Designing a small binder against a BirA family biotin ligase

An exposed phenylalanine on a β-strand marked the binding site of the target, a BirA family biotin operon repressor and biotin-[acetyl-CoA-carboxylase] ligase from Reichenbachiella. Nothing was measured in a laboratory: every structure was predicted, and every effect was judged from the computed interface.

Target sequence: MHKFFAKTQFLGKKVLFLSHCHSTNDMAADLLKEKLQIEGTTIITQDQSNGRGQRGNSWESEPGKNATFSVILKPTAISAQNQFQLHLITTLAIHGALFPILGKELKIKWPNDIYYRNRKLGGILIENTLKGSRIENSIVGIGINLNQTHFSNLHATSMIDITGEELEINDIIEQILIQLEKKYLELKGGQLKTLKTQYLRRLYLFDQVGKYETGGRMFEGKIVGISPSGLLQIQENEMIHEFAFKEVAYK

Starting binder, 68 residues: MKNDIPINPKDYKLLSLEEEGKFLVMELKDKEGEEITVIALLSDFIVFINDEGEEVEVPKDKIREYFN

Co-folded model of the target and the binder:
Amino acid sequence: MHKFFAKTQFLGKKVLFLSHCHSTNDMAADLLKEKLQIEGTTIITQDQSNGRGQRGNSWESEPGKNATFSVILKPTAISAQNQFQLHLITTLAIHGALFPILGKELKIKWPNDIYYRNRKLGGILIENTLKGSRIENSIVGIGINLNQTHFSNLHATSMIDITGEELEINDIIEQILIQLEKKYLELKGGQLKTLKTQYLRRLYLFDQVGKYETGGRMFEGKIVGISPSGLLQIQENEMIHEFAFKEVAYK
Amino acid sequence: MKNDIPINPKDYKLLSLEEEGKFLVMELKDKEGEEITVIALLSDFIVFINDEGEEVEVPKDKIREYFN
């Protein structure tokens, strides 16, 4: 007997299933407006016509091939300046769910991407609503390439490209929900230092010499950390530079 | 917009069924006593996907008859 989301306490216990929508994050916003949701409410689709990525980028996938879903969290203990903690636990959760299948070549690429070696396997889009200095609602959008084999982006990959095996989409979603719930409860329980250590150990090019570009200048450096606000810290010689998203490019 | 709900209704008790705005809200209990709430877009028909991967199209006014 197949059971949906039986191994979580609250994530995925209220679910909207859609064969098609324009965006699961937008549908999550609709549920918030209608007050038809609780913390952990999950929206799953087979097909998005207007999937969104970070900073106006688009997210497109073949219908029925990939994990495409959103989770509503209510992380009112997290201040607006600490919003990156949600990116940290979400990327960790995806990594934890997929690592038993993919192993050591699976990495988190700051700020929103999941990589296998040097190719994008998936990404996240987190959209927060603030009340004063606190986060009132968080819509955590997740897209993971599972059974898709054809990409317009030459740097994309999928789990079937890597493993040769087709996966059950909802089983992967459940494993991500289990890990996200675990990481979210750990964050609420004050385990940020441990979570940050876990994040850095899984971070693409952490403590390795890499090539980067900022403002037209190429340089070599090592990623040494993430600031509390989520800035990427790259050491060049004896100087540590901090970058917001799009202020630095991986080369 | 379709509702392809990947559950077999025969594996669940239907605890409640309510229309709320543009949504249909179903509270379900499985055989181990675990509860899940399924939200669907309100429609004349709701589509479930059984264990064999087959679509089972259910008229809205007959939904209760398809559950355990």

The phenylalanine was target F17, and binder I5, P6 and V38 lay against it. The binder's third strand paired with the target through backbone hydrogen bonds from T37 and I39. Binder F23 rested on a patch around target M27 and L31, while binder K22 formed a salt bridge with target D30. Each variant was made from the running best, initially this design, and all edits were to the binder.

Variant 1. With K22E/F23I/E32H/V38K swapped in, the binder was predicted to end up much weaker. It could not be placed reliably on the target. The edits put an acid where lysine had paired with target D30, removed the ring beside target M27 and L31, gave up a salt bridge to target K3, and brought a charge next to target F17. Any of these could have contributed.

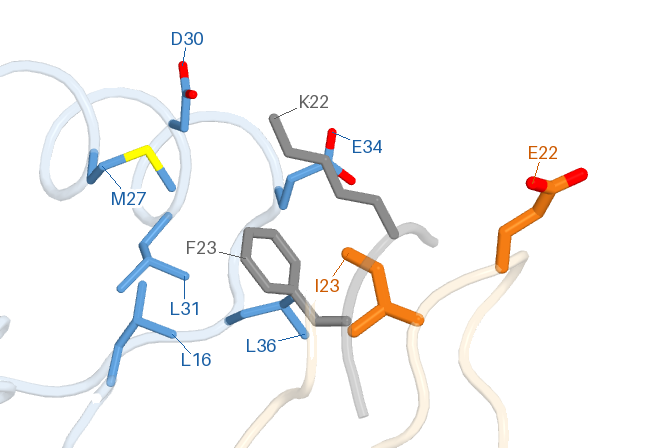
F23I and K22E, laid onto the earlier pose near target M27, D30 and L31, with old side chains gray, new ones orange and target residues blue. In every panel, a dashed line is a polar contact in that particular model; the text goes by what most predictions agree on, which may be fewer bonds.

Variant 2. Against the target, P6N/E32L/I36L/A40M performed far worse than the running best in the prediction. Its position on the target was again uncertain. Binder P6 had met target F4 and F17, rings that generally suit proline better than polar asparagine. However, the side chains facing target K3, K13 and L16 changed too, so no single cause was established.

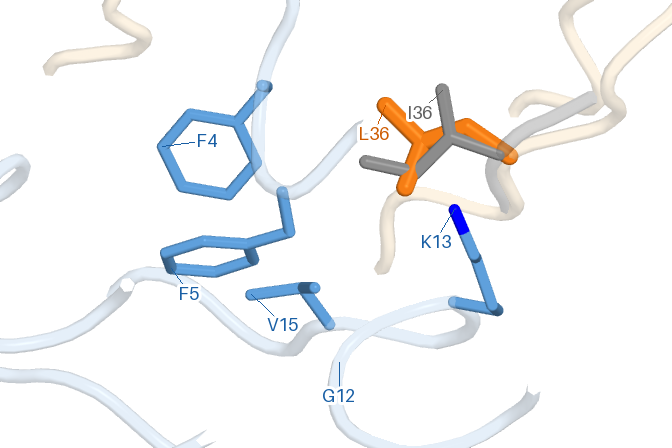
I36L with target F4, F5, G12, K13 and V15.

Variant 3. Next to the running best, N3F/I36N was predicted to bind better. The new ring at loop position 3 lay against target Q46, and strand position 36 exchanged its contact with target K13 for one with target F5. Binder Y12 and L28 also reached F5, and binder F23 added target L16. This broader hydrophobic contact may explain the gain, though neither edit was tested alone. Both were carried forward.

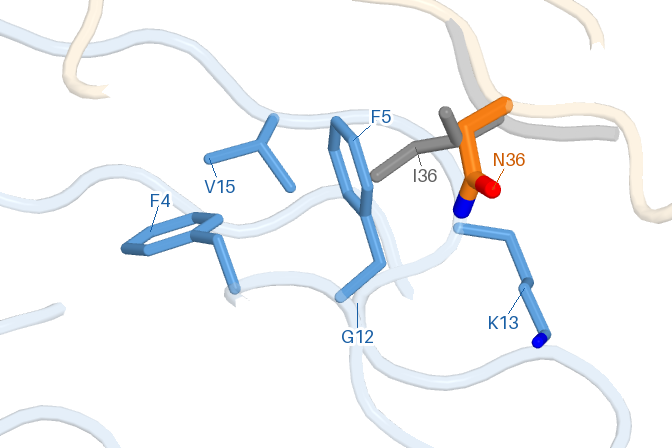
I36N with target F4, F5 and K13.

Variant 4. Introducing P6F left a weaker binder in the model. Phenylalanine touched target F4 and F17, just as proline had. Binder F23 and L41 gained contacts, but binder I39 lost target K14. Proline's compact ring, which also restrains the backbone, probably suited this loop better than a bulky aromatic group.

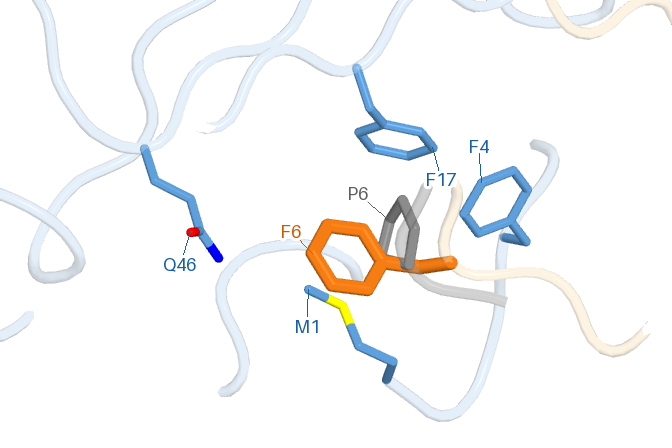
P6F with target M1, F4, F17 and Q46.

Variant 5. The computed performance of M1E/D11S/I39T/G53N fell far below that of the running best. In the pairing strand, T39 kept target L16 and the backbone bond to V15, but lost target K14, L31 and the backbone bond to F17. A small polar side chain plausibly filled this hydrophobic spot poorly. Binder position 11 also let go of target M1, so the loss could not be assigned to I39T alone.

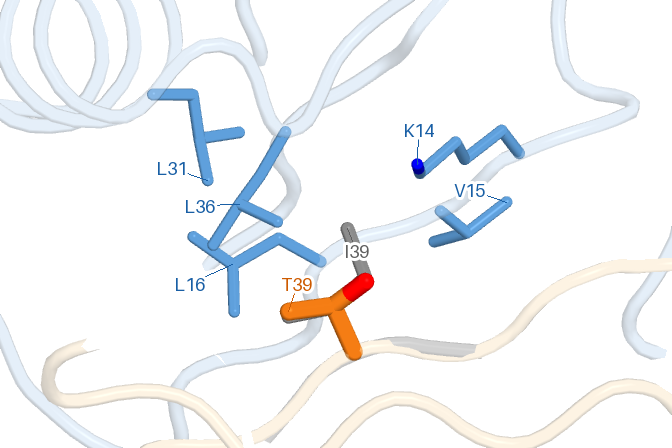
I39T with target K14, V15, L16 and L31.

Variant 6. Compared with the running best, F3E/D4P/E32D/N36M was expected to bind less well. The binder's N-terminus shifted toward target L18, S19 and H20, with E3 leaving target Q46 and hydrogen bonding to S19. Binder M36 still met target F5, but binder P6 lost target F4 and binder L28 lost F5. The new contacts apparently did not make up for those lost at the two rings.

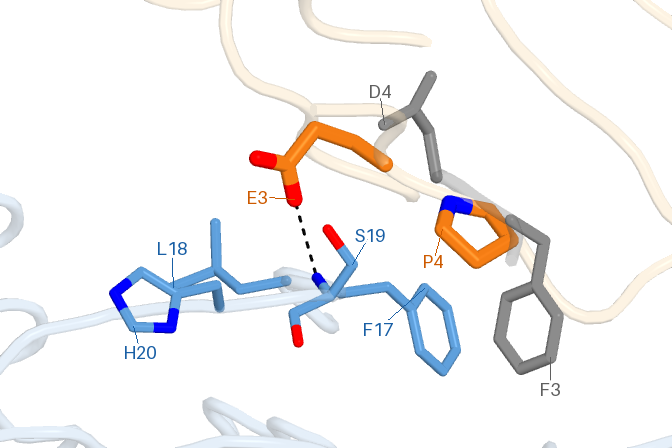
F3E and D4P with target F17, L18, S19 and H20, the old binder laid onto the new pose.

Variant 7. With E20K swapped in, the binder was predicted to bind much like the running best. Both side chains, on the binder's first strand, lay against target L36. Glutamate and lysine each have a hydrocarbon stem, which probably mattered more here than the sign of the charge. The edit was not retained.

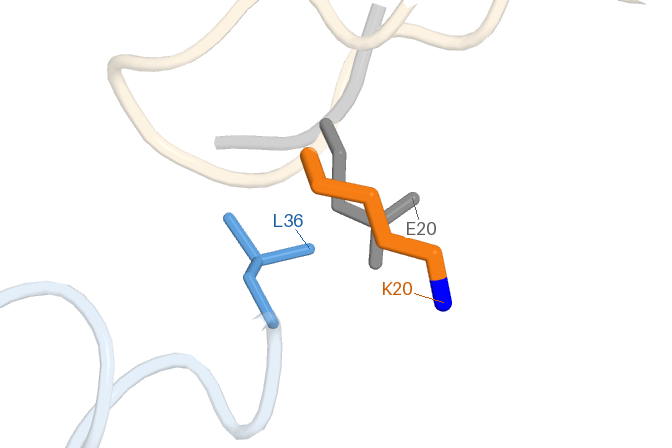
E20K with target L36.

Variant 8. In the model, Y12H/L28M performed worse than the running best. Both positions had touched target F5. The smaller, more polar H12 stayed in contact, whereas M28 on the second strand did not, and binder I39 also lost target L31. Thinner coverage of F5 was a likely cause, although the two edits were not separated.

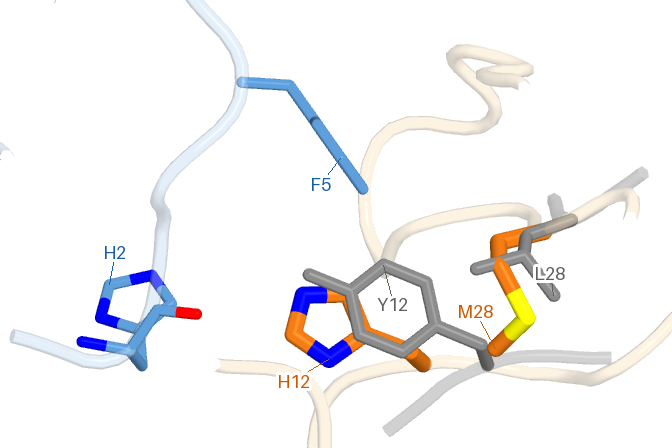
Y12H and L28M with target H2 and F5.

Variant 9. Relative to the running best, I5L was predicted to bind more strongly. Either side chain at this loop position only grazed target F17, so direct contact did not explain the gain. Binder E32 formed a new salt bridge with target K7, perhaps through a small adjustment of the pose. I5L was carried forward.

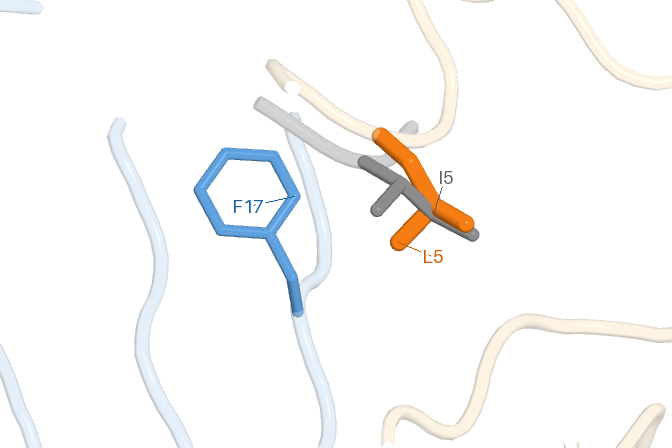
I5L with target F17.

Variant 10. Substituting T37N gave a much weaker binder in the prediction. Asparagine preserved the backbone bonds to target K13 and V15 and the contact with K14, but nearby binder I39 lost its backbone bond to target F17. Threonine branches at its β-carbon and favors an extended strand, so it may have held the pairing in better shape.

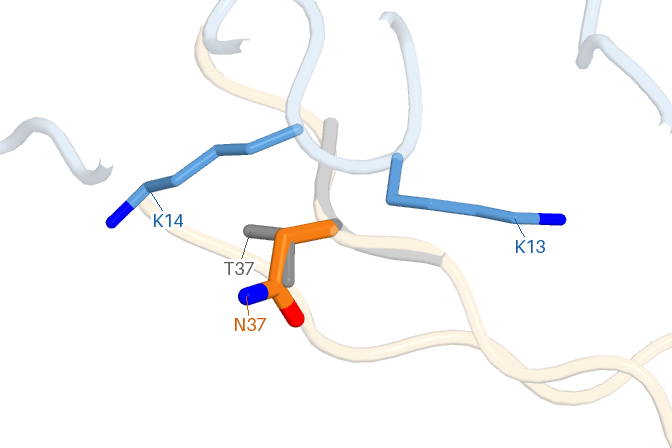
T37N with target K13 and K14.

Variant 11. Against the target, F3P/E32D/N36M/S43E had a far poorer predicted performance than the running best. Binder F3 had by now been touching target F17 and Q46 and making a backbone hydrogen bond to S19. Proline, which has no backbone NH, lost the bond and the F17 contact, making it a plausible contributor. Binder D32 switched from target K7 to K3, M36 kept target F5, and E43 stayed clear of the interface.

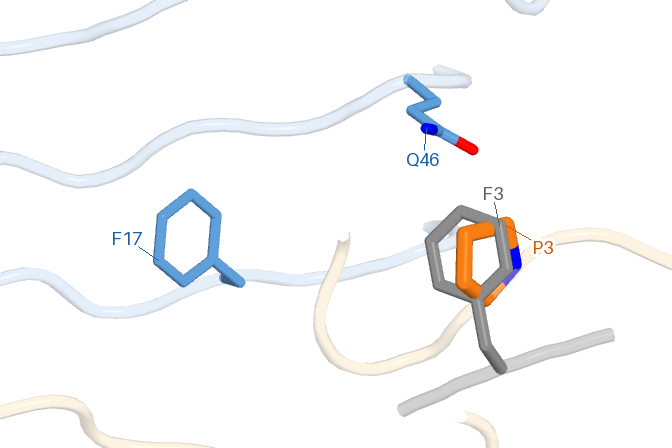
F3P with target F17 and Q46.

Variant 12. Beside the running best, T37F was expected to bind far worse. The model found no dependable arrangement for the complex, where threonine had paired with target K13 and V15. Phenylalanine is generally comfortable in strands, so its bulk next to target K14 was the likelier problem.

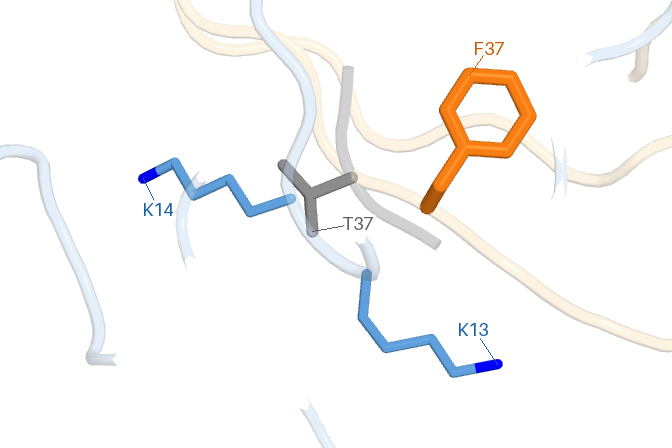
T37F with target K13 and K14.

Variant 13. With E20D in place, the modelled binder ended up much weaker. Aspartate still touched target L36, but its carboxylate sat close to the like charge of target E34, and binder F3 lost target F17 and Q46. Since glutamate and lysine had served about equally, the shorter side chain probably held its charge in an unfavorable place.

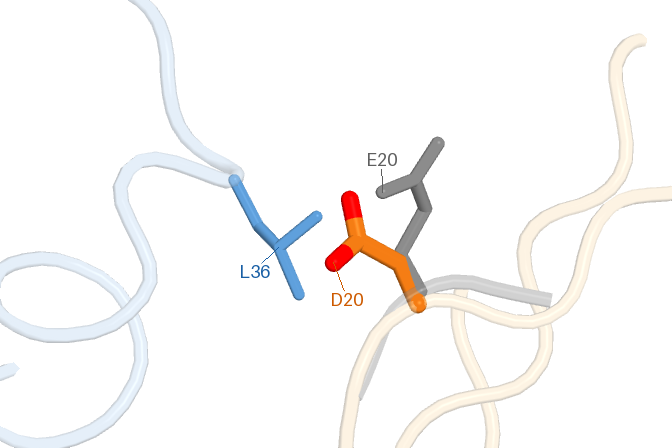
E20D with target L36.

Variant 14. By computation, F23M performed worse than the running best. On the second strand, phenylalanine had spanned target L16, M27, L31, E34 and L36, while methionine kept only L31 and L36. The salt bridge from binder K22 to target D30 disappeared, and binder F3 moved to target L16 and L18. A broad ring seemed to cover this patch better than a flexible chain.

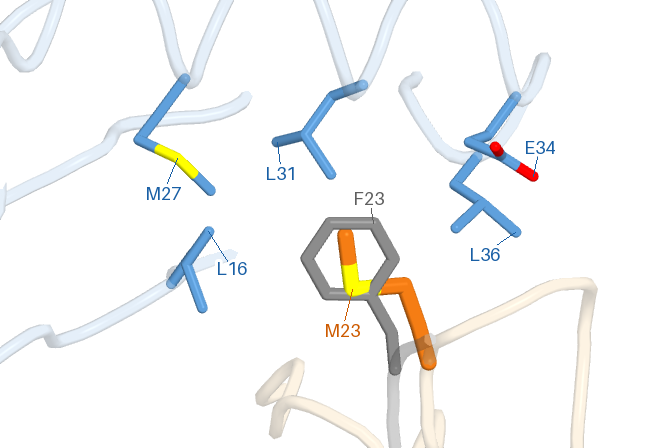
F23M with target L16, M27, L31, E34 and L36.

Variant 15. Next to the running best, T37R was predicted to bind less well. Arginine maintained the strand pairing and added a hydrogen bond to the backbone of target Q37. Elsewhere, binder E20 approached the like charge of target E34, binder F23 lost target L36, and the salt bridge to target K7 broke. The setback was milder than with asparagine or phenylalanine, but all three results suggested a preference for compact, β-branched threonine.

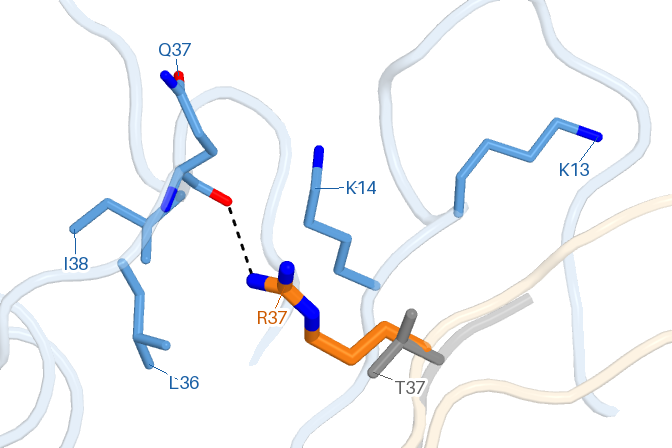
T37R with target K13, K14, L36, Q37 and I38.

Variant 16. Swapping in Y12E/E32D/E35K/A40I produced a far weaker predicted binder. Glutamate at position 12 only brushed target F5, where tyrosine had rested against it, and binder I7 lost target F4. Binder D32 kept the bridge to target K7, and positions 35 and 40 remained marginal. As in variant 8, replacing Y12 accompanied a decline, though its effect was not isolated.

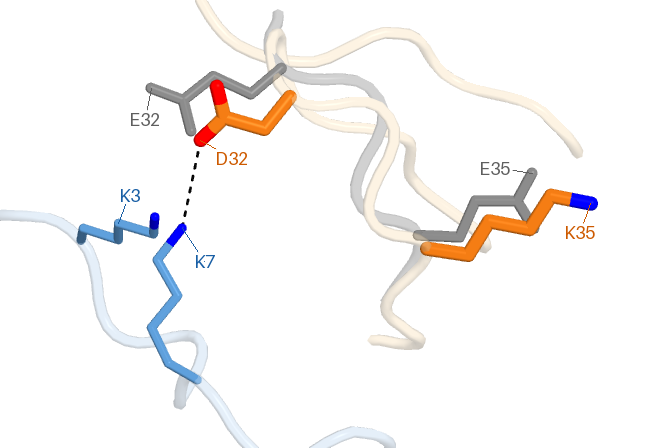
E32D and E35K with target K3 and K7.

Variant 17. Against the target, F3L/E32D/I39L/L42A was predicted to outperform the running best. Binder L3 kept target F17 and the backbone bond to S19, while giving up Q46. Binder L39 kept target K14, L16 and both backbone bonds, but not L31. Binder D32 and A42 had no lasting contact with the target, and binder N36 gained a hydrogen bond to the backbone of target K13. These contacts did not clearly explain the gain, and all four edits were retained together.

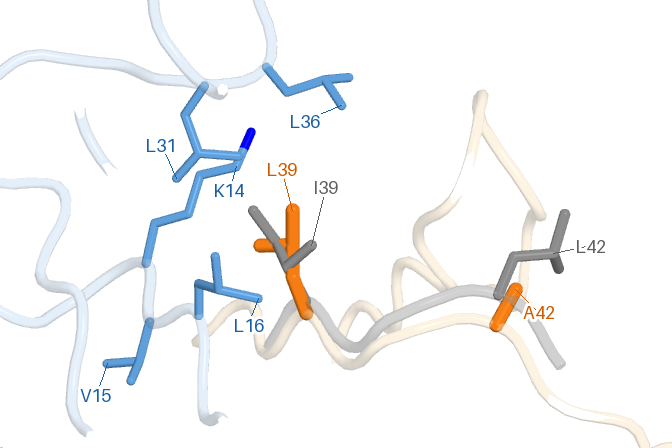
I39L and L42A with target K14, V15, L16, L31 and L36.

Variant 17 was the best design overall. It differed from the start by N3L/I5L/E32D/I36N/I39L/L42A, and it had a confidently modelled interface and far better predicted binding.

Final binder: MKLDLPINPKDYKLLSLEEEGKFLVMELKDKDGEENTVLALASDFIVFINDEGEEVEVPKDKIREYFN

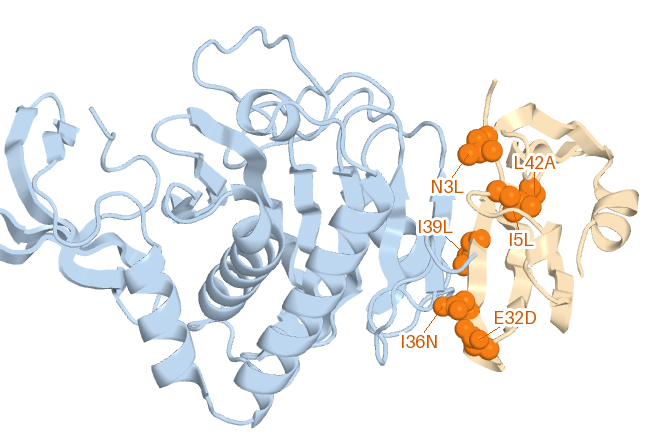
The whole final complex, with the target pale blue, the binder pale orange and side chains that differ from the start as orange spheres.

The predictions favored a binder that paired a strand with target K13 through F17 and covered the hydrophobic surface on both sides. In that strand they favored threonine at binder position 37 and a branched hydrocarbon side chain, leucine or isoleucine, at 39. On one side, binder F23 supplied a broad ring for target L16, M27, L31 and L36, supported by the K22 salt bridge to target D30 and a long side chain of either charge at position 20. On the other, target F4, F5 and F17 were met by a hydrophobic residue at binder position 3, proline at 6, and I7, Y12, L28 and N36. Leucine was preferred to isoleucine at position 5 for reasons that remained unclear, and a salt bridge from position 32 was dispensable.

The clearest things to avoid, each predicted from a single edit, were asparagine, phenylalanine or arginine at binder position 37, aspartate at 20, methionine at 23 and phenylalanine at 6. Evidence from combined edits also weighed against threonine at 39, proline or glutamate at 3, and the loss of tyrosine at 12.